User: The target is quinol monooxygenase YgiN from Nannocystis.

Target sequence: MTTAHDHVHVVATLQAHPDHVAELAALLGELARTSRKQPGNLRFDVHQQSSNPNQLITIEHWDGPASVDAHMTSPHVGEVLGKLGPLLAAPPQIVRYSQIA

Starting nanobody, numbered sequentially along its chain: DVQLVESGGGLVQPGGSLRLSCAASGFTFRDYNIGWFRQAPGKEREFIGAISWRYGTKYYAVSVKGRFTISRDNSKNTLYLQMNSLRPEDTAVYYCAAWDEGYSPNGEADYWGQGTLVTVSS

Predicted starting complex, target first:
Amino acid sequence: MTTAHDHVHVVATLQAHPDHVAELAALLGELARTSRKQPGNLRFDVHQQSSNPNQLITIEHWDGPASVDAHMTSPHVGEVLGKLGPLLAAPPQIVRYSQIA
Amino acid sequence: DVQLVESGGGLVQPGGSLRLSCAASGFTFRDYNIGWFRQAPGKEREFIGAISWRYGTKYYAVSVKGRFTISRDNSKNTLYLQMNSLRPEDTAVYYCAAWDEGYSPNGEADYWGQGTLVTVSS
């Protein structure tokens, strides 16, 4: 059984091409809905940077590293990542955090 | 042990084309994200394009999309950059880079090549 200190938080940062922000937002919205159904997902939210509309982030909370790993290798994530490429000006930056406070 | 060796740079006129190669060794090439960066004198290093390892997704900076094409050949451990419609502002040292986890556009790669110079001038 996992405990709160085994939980993983993920922030993904996505830089949209300026002409594709709405498409990126829609695709990430679908990813969020699908990801919330994945075993071990506790939170999956998508946010737009307040002063830079071309930057979107995900804020994710998972019950452990195994759940994150299963998510990242799932067919659904693979399909979304394939669709993201034309919309992004850089690869996604995906960073994992452990809660410390 | 790890090496990334760029080649194919040179002098080219505006509107011309060049093809860069990056030969990789010393790591499991297919398990790494790999890409191109460039740095002009006095400027910060700039992301150009990348191919993700897991799904092969291609990414391009706004400044080069439609003009540059990135590709990789895992059987030859080689990354390529086809550069078309070159402009004087494309003049820079071009670097190959590899990373196996999260990527920062600010150049946090695990491995870097030594670079190959591309000069676009009349």

Advisor: Every gain, loss or lack of change described here, like every structure, is computed rather than measured.

User: What does T57V+G102V do to the binder?

Advisor: Predicted binding is stronger, and both swaps carry forward. In CDR2, Thr57 only grazes target Leu81, Gly82 and Gly85, whereas Val57 packs against Leu81. In CDR3, Val102 rests on target Ile94, which glycine hardly reaches. Both add nonpolar contact, but this mutant cannot separate their effects.

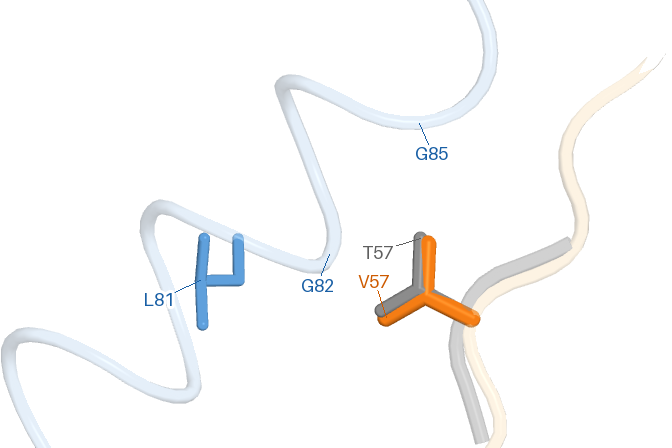
T57V beside target Leu81, Gly82 and Gly85, with the old side chain gray, the new one orange and target residues blue. Only one of the repeated predictions is pictured each time, with dashes for its possible hydrogen bonds; the text counts only contacts that most of the models share.

User: And Y59W?

Advisor: It makes predicted binding far weaker. Binder Tyr59 lies against target Gly85, Leu88, Ala90, Pro91 and Pro92. With tryptophan, the binder cannot be placed reliably, so its contacts are unknown. Tyrosine stays.

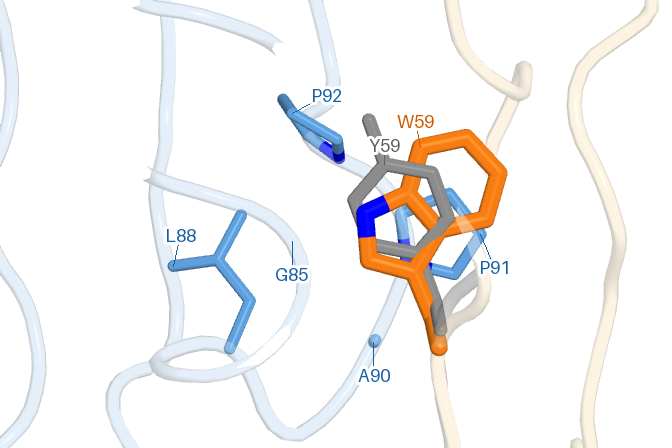
Y59W near target Gly85, Leu88 and Pro91.

User: What about Y55W?

Advisor: Predicted binding strengthens, making this the best design so far. Tyr55 hydrogen-bonds to the backbone of target Met72 and Ser74 and contacts Gly78 and Leu81. Trp55 instead lies along target Thr73, Ser74 and Gly78. Its broader ring may cover this surface well enough to outweigh the lost bonds.

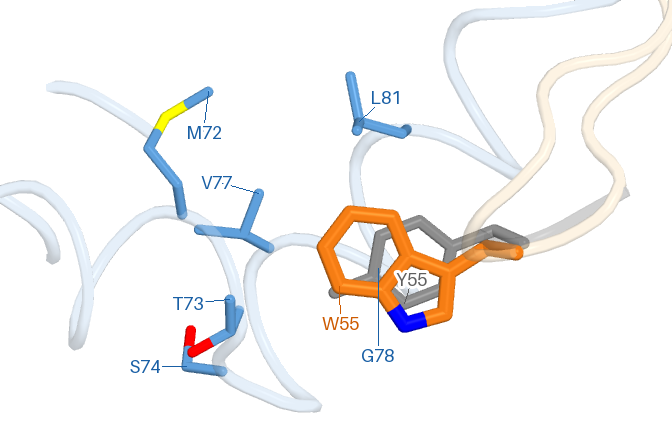
Y55W with target Met72, Thr73, Ser74 and Gly78.

User: How does V57E fare?

Advisor: Predicted binding is much weaker, so valine remains. Val57 sits against target Leu81, while the mutant has no dependable pose. A charge is probably costly beside that nonpolar side chain.

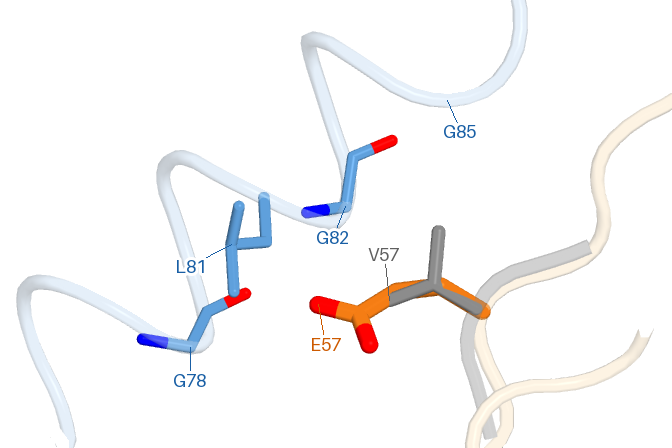
V57E laid onto the earlier design's pose, near target Leu81 and Gly82.

User: What happens with Y59G?

Advisor: This mutant is predicted to bind far more weakly and is dropped. Its placement is uncertain, but glycine has no side chain to replace the ring spanning target Gly85 to Pro92.

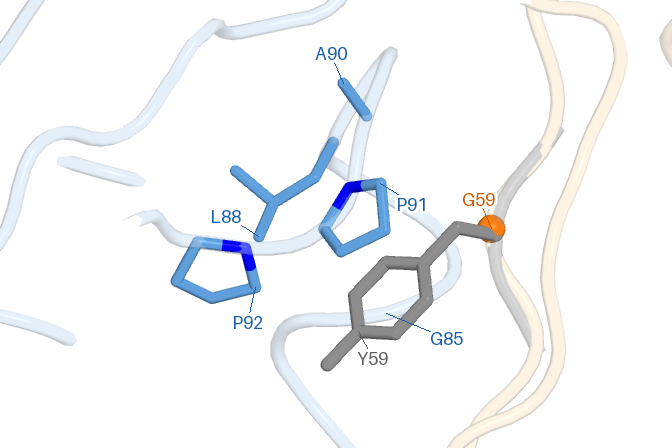
Y59G overlaid on the earlier pose, with target Gly85, Leu88 and Pro92.

User: And V57F?

Advisor: Predicted binding falls sharply, and Val57 stays. Phenylalanine keeps the contact with target Leu81 and adds Gly82, so lost contact is no explanation. The ring may be too bulky to sit comfortably against this helix.

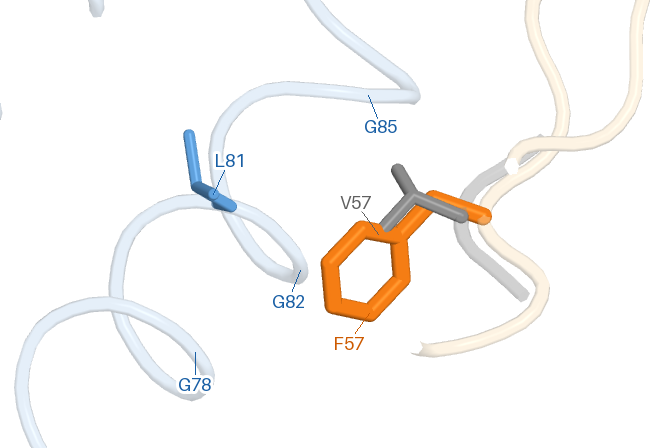
V57F beside target Leu81 and Gly82.

User: What does Y59F do?

Advisor: It leaves predicted binding far weaker and is set aside. Phe59 meets the same target residues as tyrosine, from Gly85 to Pro92. The missing hydroxyl evidently matters, although the contacts do not show why.

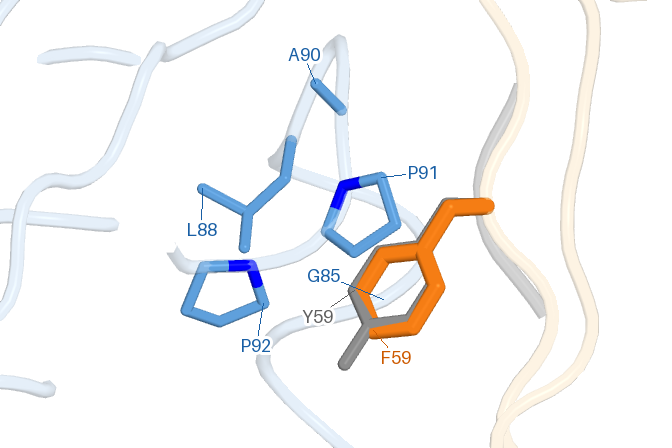
Y59F among target Leu88, Ala90, Pro91 and Pro92.

User: How about W55T?

Advisor: Much weaker binding is predicted, so Trp55 is retained. Threonine touches target Leu81 but gives up Thr73, Ser74 and Gly78, and binder Val57 loses its own hold on Leu81. A large ring seems necessary to cover this patch.

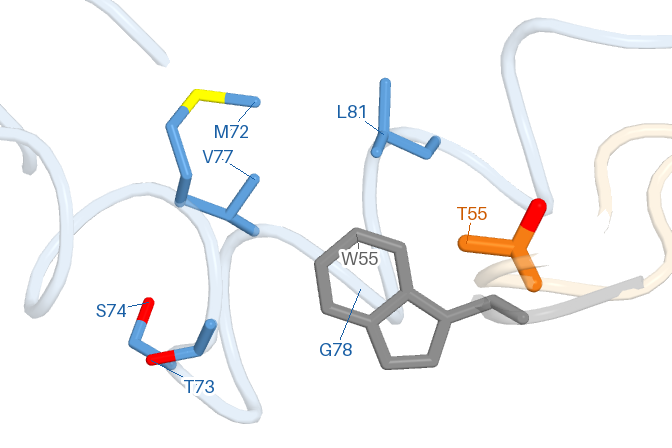
W55T with target Thr73, Ser74, Gly78 and Leu81.

User: What comes of Y59F+P105A?

Advisor: Predicted binding is far weaker, and neither swap is kept. Phe59 preserves tyrosine's contacts, while Ala105 brushes target Val95 where proline has no steady partner. Y59F alone causes a large drop, so the effect of P105A is unclear.

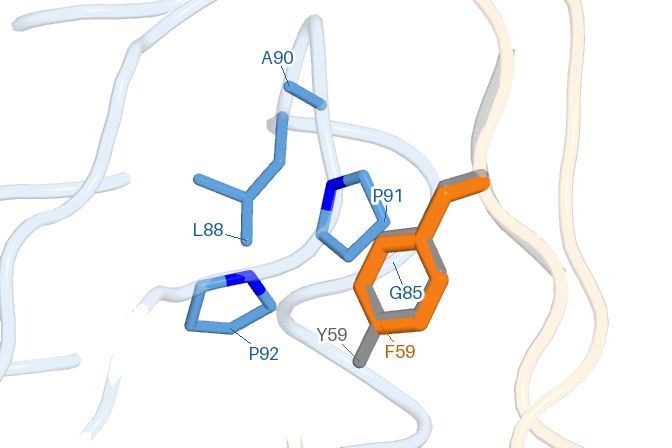
The Y59F swap near target Gly85, Leu88 and Pro91.

User: And N33Y?

Advisor: This gives stronger predicted binding and becomes the best design so far. Asn33, in CDR1, makes no lasting target contact, but Tyr33 reaches target Pro91. Aromatic rings often pack well against proline, which plausibly explains the gain.

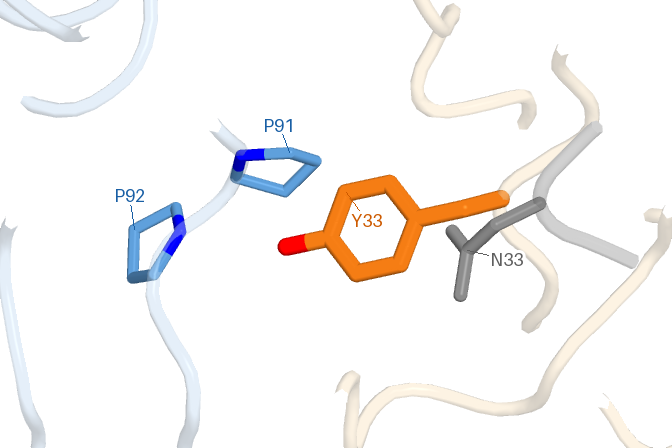
N33Y beside target Pro91 and Pro92.

User: What does V57T do?

Advisor: Restoring threonine makes predicted binding far weaker, so valine stays. Val57 here contacts target Leu81 and Gly82. Thr57 keeps Gly82 but trades packing on Leu81 for a hydrogen bond to its backbone, while binder Trp99 gains contact with target Pro91. The two side chains are similar in size, suggesting that valine's nonpolar character matters.

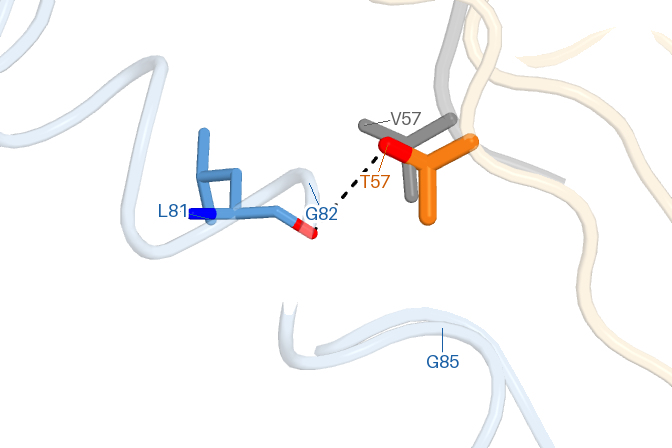
V57T with target Leu81, Gly82 and Gly85.

User: How does R54L+Y59F fare?

Advisor: Predicted binding weakens greatly, and the pair is dropped. Beforehand, binder Arg54 leans on target Thr73 and Tyr59 fills its usual site; afterward, no trustworthy pose emerges. With Y59F also present, R54L cannot be judged separately.

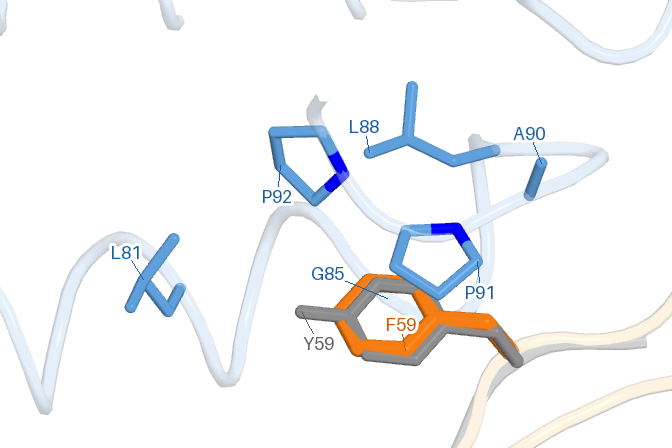
Y59F superimposed on the earlier pose, near target Leu81, Leu88 and Pro91.

User: What about E101I?

Advisor: Predicted binding is weaker, so Glu101 remains. Glutamate skims target Ile94, and isoleucine skims both Ile94 and Met72. Binder Trp99 gains target Pro91, and binder Ser104 forms a backbone hydrogen bond with Ile94, but binder Trp55 loses target Thr73. These mixed shifts offer no clear cause.

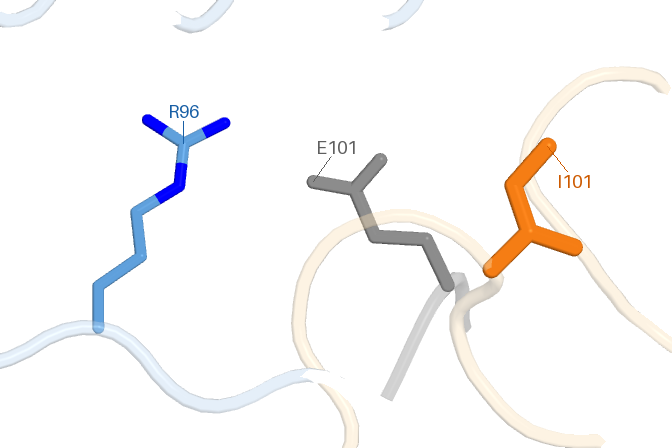
E101I with target Arg96.

User: And V102G+Y103K?

Advisor: Stronger predicted binding makes this the best design so far. Val102 by now only lightly touches target Gln93, Ile94 and Val95, whereas the Gly102 backbone hydrogen-bonds to Gln93. Lys103 gives up tyrosine's packing on target Pro91 and just grazes Gln93. Meanwhile, binder Trp99 settles on Pro91, and binder Tyr33 packs against target Pro92 and hydrogen-bonds to its backbone. CDR3 may fit better as a whole, but neither swap can take sole credit.

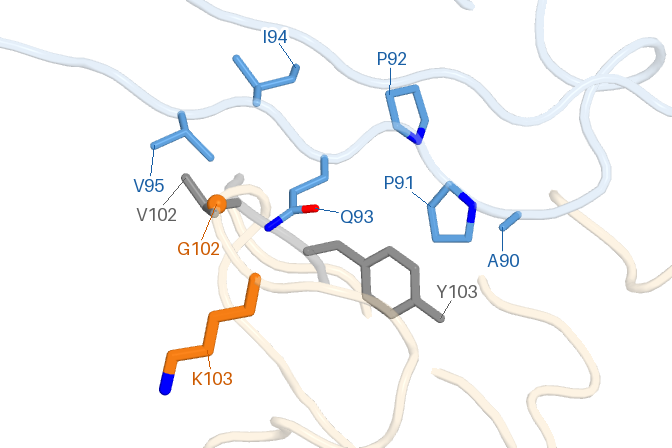
V102G+Y103K along target Pro91, Pro92, Gln93 and Ile94.

User: What happens with S104D?

Advisor: Binding is predicted to be far weaker, and serine stays. Asp104 presses against target Gln93, which Ser104 scarcely meets. Binder Ala50, Arg54 and Pro105 also gain contacts, with target Pro91, Thr73 and Gln93 respectively. However, binder Trp99 leaves Pro91, and hydrogen bonds vanish between binder Tyr33 and target Pro92, and between binder Glu101 and target Ile94. Those losses probably outweigh the added packing.

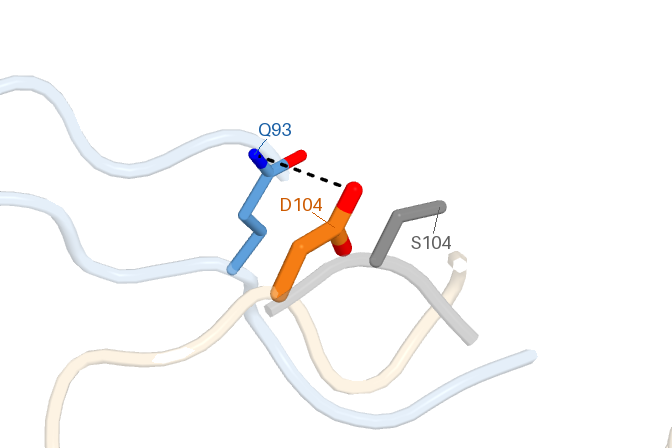
S104D beside target Gln93.

User: How about Y33L+W99Y?

Advisor: Predicted binding is much weaker, so neither swap carries forward. Leu33 still touches target Pro91 but loses both the packing and the hydrogen bond at Pro92. Tyr99, unlike tryptophan, has no steady target contact. The backbone bonds from binder Glu101 and Gly102 to target Ile94 and Gln93 also disappear, suggesting that one or both replaced rings help position CDR3.

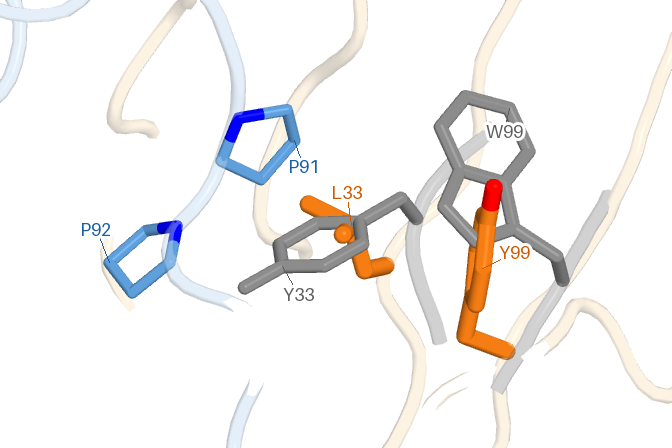
Y33L+W99Y near target Pro91 and Pro92.

User: What does Y59W do in the best design so far?

Advisor: Predicted binding is again far weaker, and Tyr59 stays. This time Trp59 has a modelled pose, keeping all of tyrosine's partners and adding target Leu81, while binder Ala50 gains target Pro91. The contacts do not explain the drop, though the site may require tyrosine's particular shape and hydroxyl.

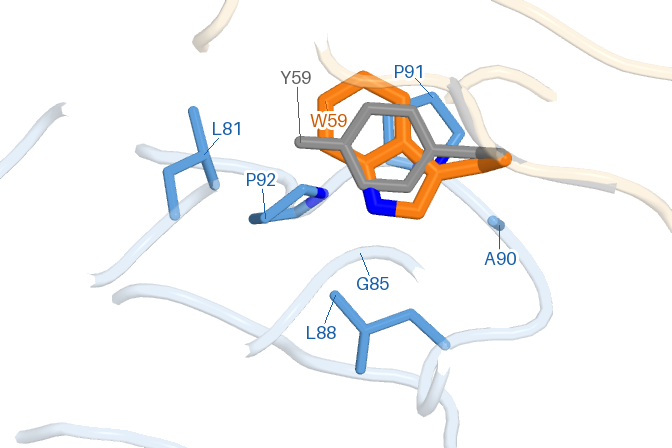
Y59W among target Leu81, Gly85, Leu88 and Pro91.

User: Which design ranks highest overall?

Advisor: The one carrying N33Y+Y55W+T57V+Y103K, with position 102 back at its starting glycine. Its predicted binding is far stronger than the starting design's, and its interface is modelled with confidence.

Its sequence: DVQLVESGGGLVQPGGSLRLSCAASGFTFRDYYIGWFRQAPGKEREFIGAISWRWGVKYYAVSVKGRFTISRDNSKNTLYLQMNSLRPEDTAVYYCAAWDEGKSPNGEADYWGQGTLVTVSS

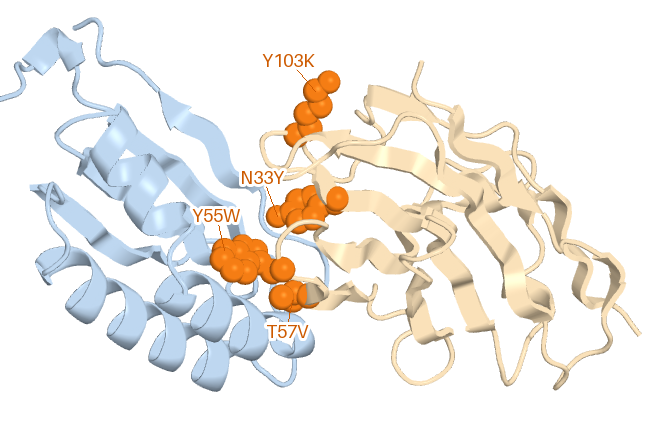
The whole complex, with the target pale blue, the binder pale orange and side chains that differ from the start as orange spheres.

User: What does this target want from a binder?

Advisor: The predictions favor aromatic rings around the target's Ala90 to Pro92 loop, supplied by binder Tyr33, Phe47, Tyr59 and Trp99. Along target Thr73 to Gly82, they favor a broad tryptophan at binder position 55 and a compact, nonpolar valine at 57.

Hydrogen bonds frame this packing. Binder Glu101 and Gly102 use their backbones to hold the target strand at Ile94 and Gln93, with Gly102 favored alongside Lys103. The binder's framework residues Tyr60, Val62 and Lys65 meet target His17, though no mutant tests them.

The predictions argue against phenylalanine, tryptophan or glycine at binder position 59; glutamate, threonine or phenylalanine at 57; threonine at 55; isoleucine at 101; aspartate at 104; and Y33L+W99Y together. They favor side chains of fitting size and polarity over simply touching more of the target.